User: What is the target, and where does the binder sit on it?

Expert: The target is the CRISPR-associated endoribonuclease Cas2 from Epsilonproteobacteria. The modelled site spans helices, strands and loops, with nonpolar patches among charged side chains. All structures and binding effects here come from computation rather than measurement.

User: The target sequence is: MKLHDYIICYDISDKKRLVKISKLLEKTAARIQYSIYFYPKVAKECIDDLVEKLNKLINQEEDDIRIYKIDIKNSIHLKSGIDLQNPFVI

The starting binder, a 121-residue nanobody, is: EVQLVESGGGVVQPGGSLRLSCAASGFTSNPLVMYWYRQAAGIERELIASITVGGSAYYVDSVKGRFTISRDNSENTMYLQMNSLRAEDTGLYYCAAATYDPKSREIYEYWGQGTLVTVSS

Predicted structure:
């Protein structure tokens, strides 16, 4: 079993569906931006299970959910320099 | 201080069972994902199971059906129930956790010191 980092991005047109989708994602992932959740170091089976649940909630004609496997180690995160609570993060 | 402390390792005969625990302390919220890794002598550390904060569990093929990962978010403790143990399960078992800090917007990875499991006749 290999672990991967994923970003889950969504654009949901209906407010009721948006609430249900965000509640599902909050149980398993971290919200890193308004409509973007991050799943660190999870098995593909975890993503497949999430996809099954999301498919039951979305409107296929109106909603847009994208899940990207990312290379977090080689990605750029623009923020303040040193985390004072963790001196090893630069 | 954030700490992960494993316990429950020991010596067991083939076919036996052990239950490992990983107590997580110092976290402001439950880790997003927790992991069990094992390291046999002369081999790189390998992932064997993971569980999300929502309870979704995943296993490598070599332990499927024999090992069960679980977590108690109220006690911030993770478990590994190991049944039908084999000699090749011998190794040092590590707990690991991935967290997200909304203040720093960073993902952090933490490791325990490991607990030894020996399966021998």
């Amino acid at each position: 079993m290999k672990l991967h980092d994923y970003i889950i991005c969504y654009d949901i047109s209906d407010k009721k569906r948006l609430v249900k989708i965000s509640k599902l994602l909050e149980k398993t992932a971290a919200r890193i931006q308004y409509s973007i959740y991050f799943y660190p170091k999870v098995a593909k089976e975890c993503i497949d299970d999430l996809v099954e649940k999301l498919n039951k909630l979305i409107n296929q004609e109106e909603d847009d959910i994208r899940i990207y496997k990312i290379d977090i180690k080689n990605s750029i995160h623009l923020k303040s320099g040193i985390d004072l609570q963790n001196p090893f993060v630069i | 201080e954030v700490q992960l402390v494993e316990s429950g390792g020991g010596v067991v005969q083939p076919g036996g069972s052990l239950r490992l625990s990983c107590a997580a302390s110092g976290f402001t919220s439950n880790p997003l994902v927790m992991y069990w890794y094992r390291q046999a002598a002369g081999i790189e550390r390998e992932l064997i199971a993971s569980i999300t904060v929502g309870g979704s569990a995943y296993y490598v093929d070599s332990v499927k059906g024999r090992f069960t990962i679980s977590r108690d978010n109220s006690e911030n403790t993770m478990y590994l129930q190991m049944n039908s143990l084999r000699a090749e399960d011998t190794g040092l078992y590590y707990c690991a956790a991935a967290t997200y800090d909304p203040k720093s917007r960073e993902i952090y990875e933490y490791w325990g010191q490991g607990t030894l499991v020996t399966v021998s006749s």

Numbering is sequential along each chain. Is binding lost with T52→S in CDR2?

Expert: Yes, predicted binding declines. T52 only grazes target T28 and V42, and the serine candidate has no reliable placement. Threonine's methyl group may help shape the loop, but these light contacts don't explain the loss.

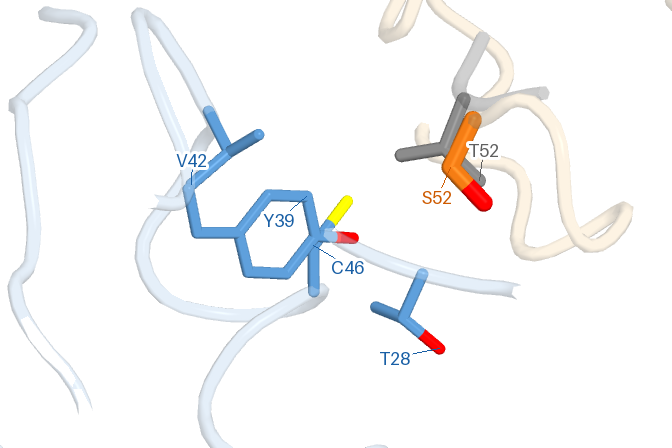
T52→S near target T28, Y39, V42 and C46, with the old side chain gray, the new one orange and target residues blue. These views use one predicted model apiece and draw its polar contacts as dashes; the discussion ignores those that don't recur across predictions.

User: Can you tell me whether Y58→L in CDR2 damages the interface?

Expert: Yes, binding likely suffers. The tyrosine lies against target M1, A43, E45 and C46, whereas with leucine the binding position is uncertain. A smaller, branched side chain may cover that surface poorly.

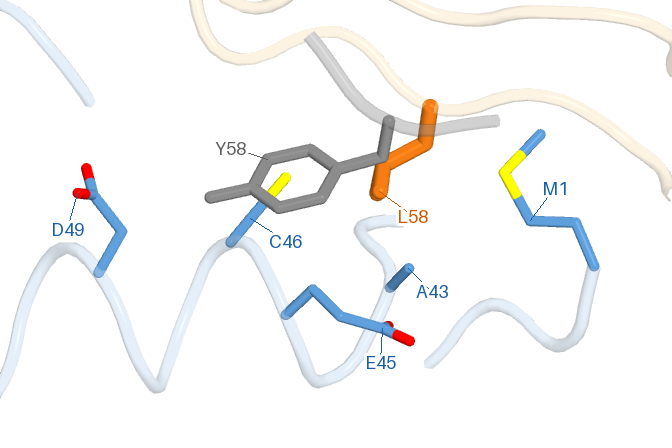
Y58→L near target M1, A43, E45 and C46.

User: Does the V53→M candidate, also changed in CDR2, bind more tightly than the start?

Expert: Yes, it is predicted to bind more tightly, and it becomes the best design so far. Valine touches target T28, while the longer, flexible methionine also reaches K27. The binder shifts, bringing its T52 and S56 against target C46, while CDR3 loses hydrogen bonds to target H77 and D83. The added packing seems to outweigh those losses.

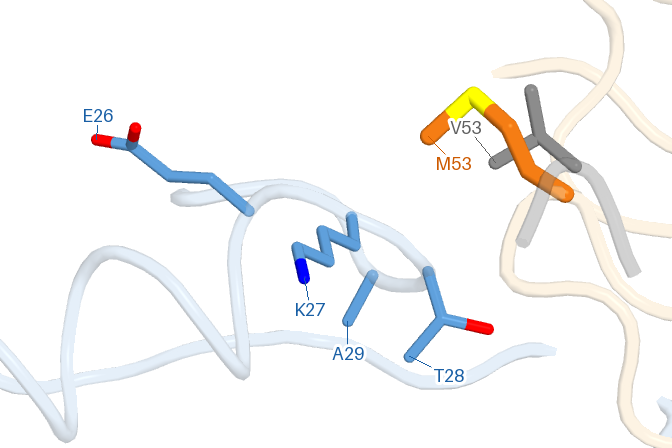
V53→M near target K27 and T28.

User: With M53 carried forward, can K103→R plus I107→L in CDR3 be regarded as beneficial?

Expert: No, the pair is predicted to be inconsequential and isn't kept. Neither residue at 103 has a lasting target contact. Leucine at 107 retains isoleucine's contact with target F38 but not P40, and binder Y58 picks up target M1. Both substitutions conserve side-chain character, which may explain the tolerance.

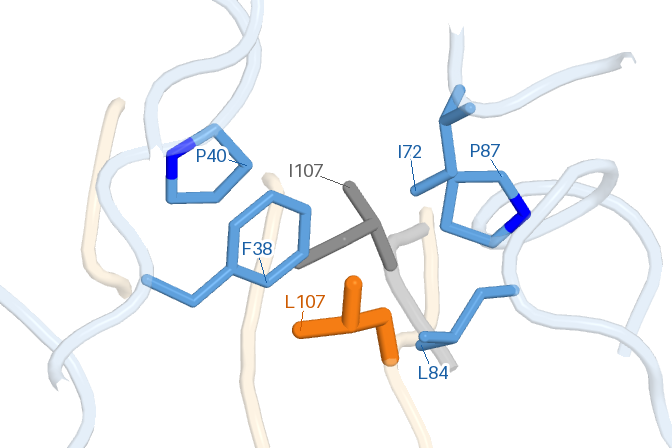
I107→L near target F38 and P40.

User: Evaluate T52→W with Y58→S against the best design so far.

Expert: It probably underperforms by a wide margin. In the best design so far, T52 hydrogen-bonds to target T28 and nestles against Y39 and C46, while binder Y58 covers target A43 and E45. The candidate has no dependable placement. Crowding by tryptophan, loss of the tyrosine ring, or both could be responsible.

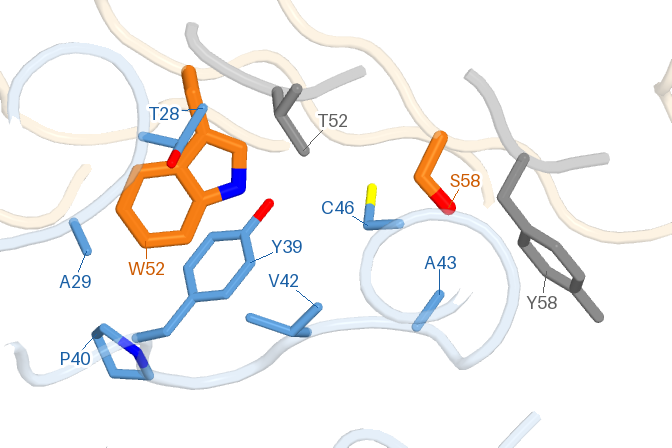
T52→W and Y58→S near target T28, Y39, A43 and C46.

User: Is binding lost with L32→W in CDR1 plus G54→Q in CDR2?

Expert: Yes, predicted binding declines sharply. L32 rests on target A29, A30 and P40, and binder G54 forms a backbone-to-backbone hydrogen bond with target K27. No convincing complex emerges with the larger residues, perhaps because one or both lack room.

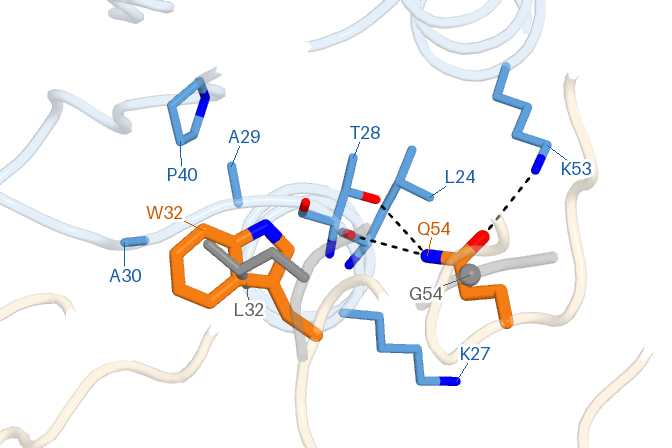
L32→W and G54→Q near target K27, A29, A30 and P40.

User: Would Y35→G in CDR1 damage the interface?

Expert: Yes, binding likely suffers greatly. Y35 presses against target L3 and K41 and hydrogen-bonds to the K41 backbone. Glycine leaves the binder's position unresolved, suggesting that this side chain is an anchor.

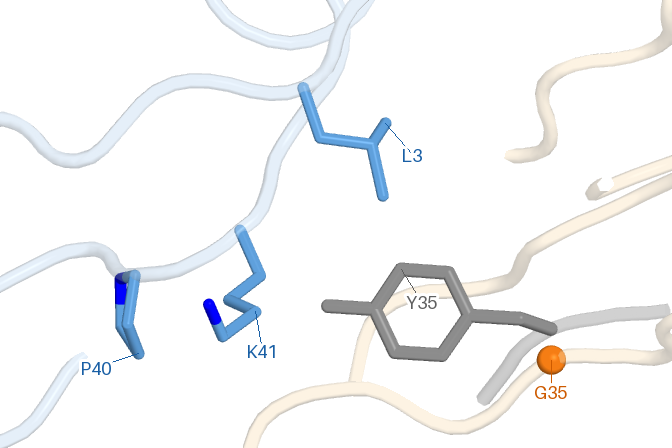
Y35→G near target L3, P40 and K41.

User: Does Y58→D, with Y100→F in CDR3, give tighter binding than the best design so far?

Expert: No, modelled binding is weaker. Aspartate keeps contact with target A43 and E45, adds M1 and hydrogen-bonds to the E45 backbone, but it puts a negative charge beside that glutamate. At 100, phenylalanine keeps target A30 and loses I32. Repulsion and reduced packing are both plausible causes.

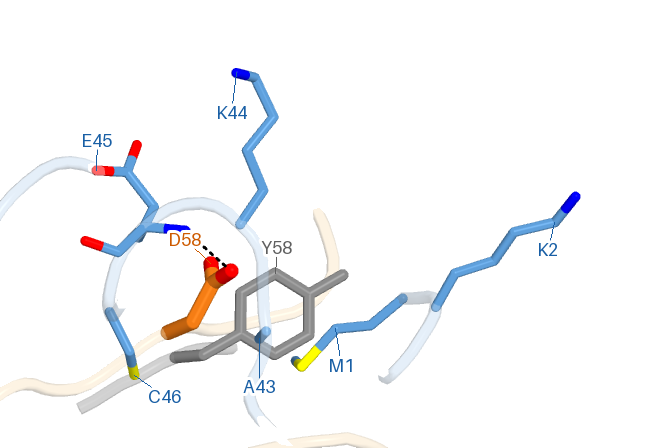
Y58→D near target M1, A43 and E45.

User: Can I107→L with E109→L, both in CDR3, be considered beneficial?

Expert: No, the pair is predicted to be highly detrimental. I107 sits on target F38 and P40, and binder E109 forms a salt bridge with target K41, but the candidate cannot be placed reliably. Since L107 is tolerated alongside R103, suspicion falls on the lost charge, though that substitution isn't tested alone.

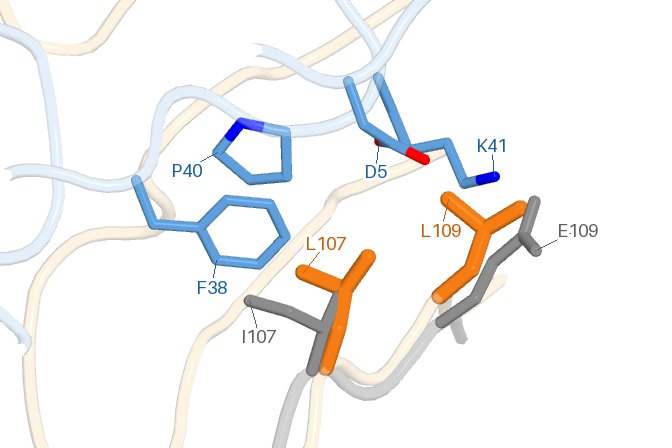
I107→L and E109→L near target F38, P40 and K41.

User: How does E106→K in CDR3 compare with the best design so far?

Expert: It probably underperforms. Glutamate brushes target H77 and K79, while lysine holds no steady contact. A positive charge near target K79 may be unfavorable, despite some packing gained elsewhere.

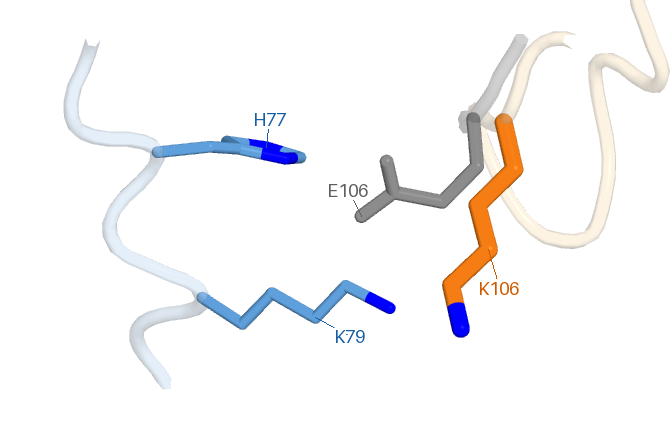
E106→K near target H77 and K79.

User: Is binding lost with S56→L in CDR2?

Expert: Yes, computed binding falls steeply. Serine fits against target C46, whereas leucine only skims Y39, C46 and D49. Binder T52 also loses its packing against target C46, so the extra bulk may disturb the loop's fit.

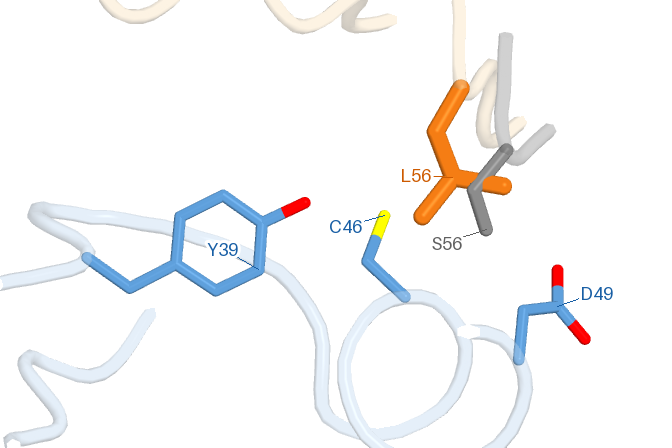
S56→L near target Y39, C46 and D49.

User: Can you tell me whether R105→Y with I107→L, both in CDR3, damages the interface?

Expert: No, it likely benefits binding, and this becomes the best design so far. Arginine hardly reaches target H77 and K79, while tyrosine leans on H77 and hydrogen-bonds to the target's I82 backbone. L107 keeps target F38 and P40 and adds K41, and binder Y100 gains target F38. The broader packing may explain the gain, but neither substitution is isolated.

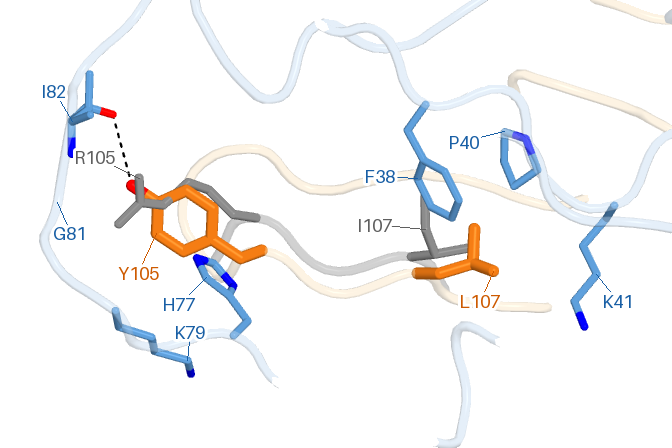
R105→Y and I107→L near target F38, P40, K41, H77 and I82.

User: With M53, Y105 and L107 in place, does adding L32→T and G54→S tighten binding?

Expert: No, binding is expected to be far weaker. L32 covers target A29, A30 and P40, and the binder's G54 backbone hydrogen-bonds to target K27 and T28. The candidate has no trustworthy pose. Threonine may suit the nonpolar patch poorly, or the loop may need glycine's backbone freedom.

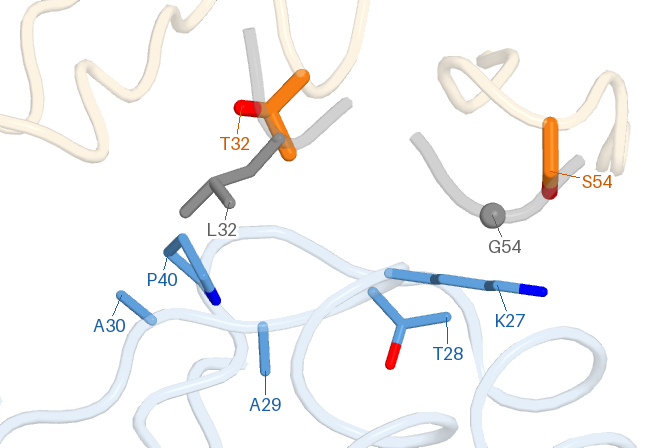
L32→T and G54→S near target K27, T28, A29, A30 and P40.

User: Can Y58→H with Y105→R be regarded as beneficial?

Expert: No, the prediction is strongly detrimental. Histidine keeps target A43 and E45 and adds M1 and C46, but arginine loses the bond to target I82 and only grazes H77. Binder T52 and G54 also lose their hydrogen bonds to target T28. Either substitution could contribute, and touching more residues at 58 doesn't rescue the pair.

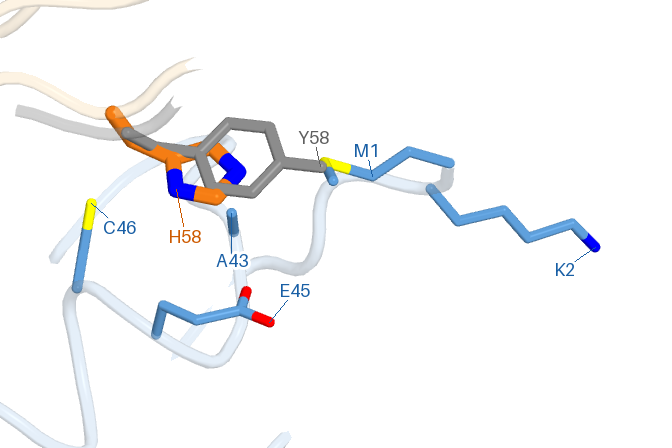
Y58→H near target M1, A43, E45 and C46.

User: Evaluate S56→V against the best design so far.

Expert: It probably underperforms. Here serine touches target C46 and hydrogen-bonds to D49. Valine touches both but has no hydroxyl for that bond, and the bonds from binder T52 and G54 to target T28 disappear. Together with the leucine result, this suggests a position suited to something small and polar.

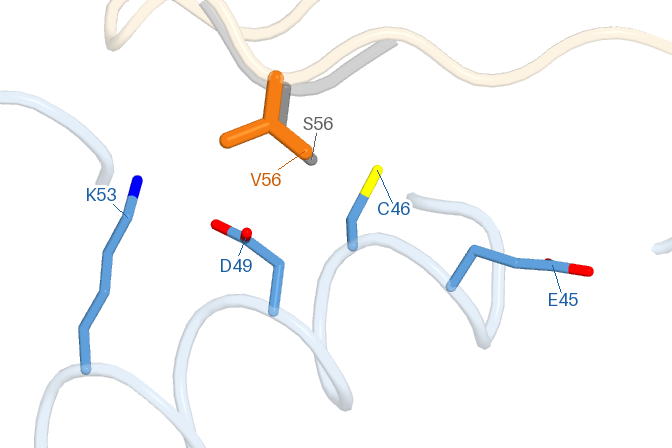
S56→V near target C46 and D49.

User: Is binding lost with T52→L plus S56→F?

Expert: Yes, predicted binding drops greatly. Leucine keeps target Y39 and C46 and adds V42, but gives up the hydrogen bond to T28. Phenylalanine meets target T28 and K53 instead of C46 and D49. Binder Y58 gains target C46 and D49, while binder M53 and G54 lose contacts with target T28. The larger side chains appear to reseat CDR2 unfavorably.

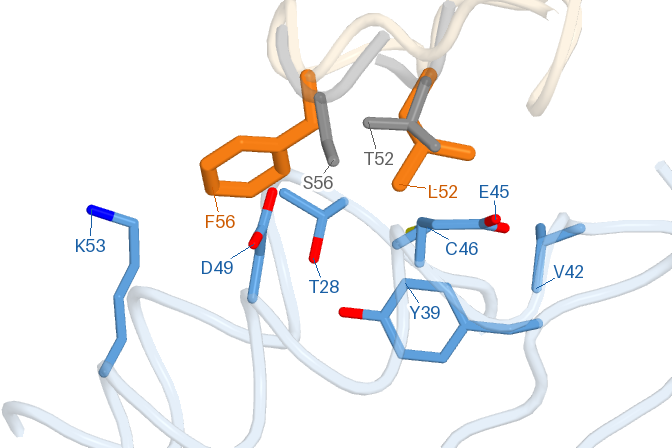
T52→L and S56→F near target T28, Y39, C46, D49 and K53.

User: Would P102→Q with Y105→G, both in CDR3, damage the interface?

Expert: No, it likely benefits binding, and both substitutions are kept. Proline scarcely meets target Q85, whereas glutamine hydrogen-bonds to the target's R31 backbone. Glycine gives up tyrosine's bond to target I82 and only brushes H77, but the binder's S104 backbone gains a hydrogen bond to that histidine. A more flexible loop may allow these new bonds, though the two effects can't be separated.

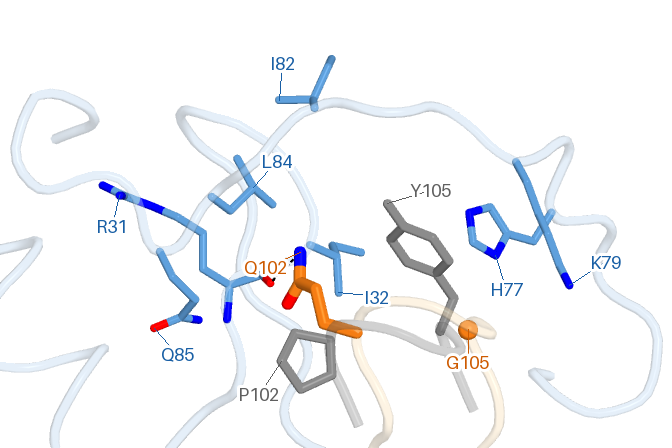
P102→Q and Y105→G near target R31, H77, I82 and Q85.

User: Which candidate is best overall?

Expert: The one carrying V53→M, P102→Q, R105→G and I107→L relative to the start. It ranks far above the start in predicted binding, and its interface is modelled with confidence.

Its sequence is: EVQLVESGGGVVQPGGSLRLSCAASGFTSNPLVMYWYRQAAGIERELIASITMGGSAYYVDSVKGRFTISRDNSENTMYLQMNSLRAEDTGLYYCAAATYDQKSGELYEYWGQGTLVTVSS

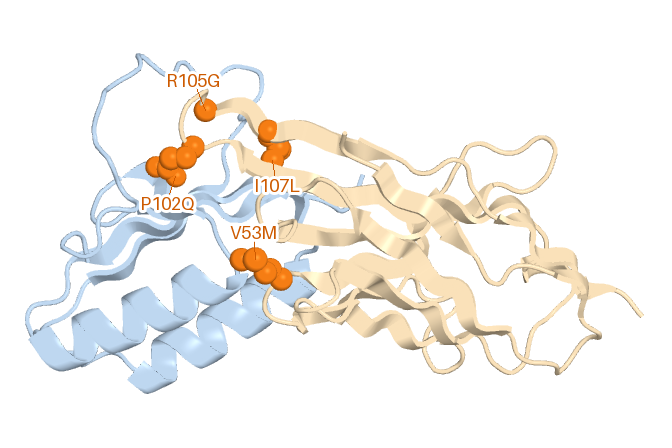
The whole final complex, with the target pale blue, the binder pale orange and side chains that differ from the start as orange spheres.

User: What does this target want from a binder?

Expert: In CDR1, the predictions favor nonpolar L32 on target A29, A30 and P40, and tyrosine at 35, reaching target L3 and the K41 backbone.

In CDR2, they favor small hydroxyl-bearing residues at 52 and 56, with threonine bonding to target T28 and serine to target D49. Methionine at 53 spans target K27 and T28, glycine at 54 offers its backbone, and tyrosine at 58 covers target A43 and E45.

In CDR3, they favor aromatic Y100 on target A30, I32 and F38, and an aliphatic residue at 107 by target P40. Binder Q102 and S104 add hydrogen bonds to target R31 and H77, in a loop with glycine at 105.

The predictions argue against shrinking binder T52, Y35 or Y58, placing nonpolar bulk at 56, or putting lysine at 106. Paired substitutions suggest, less firmly, avoiding bulk at 52, replacements for L32 or G54, a negative charge at 58, and loss of the charge at 109.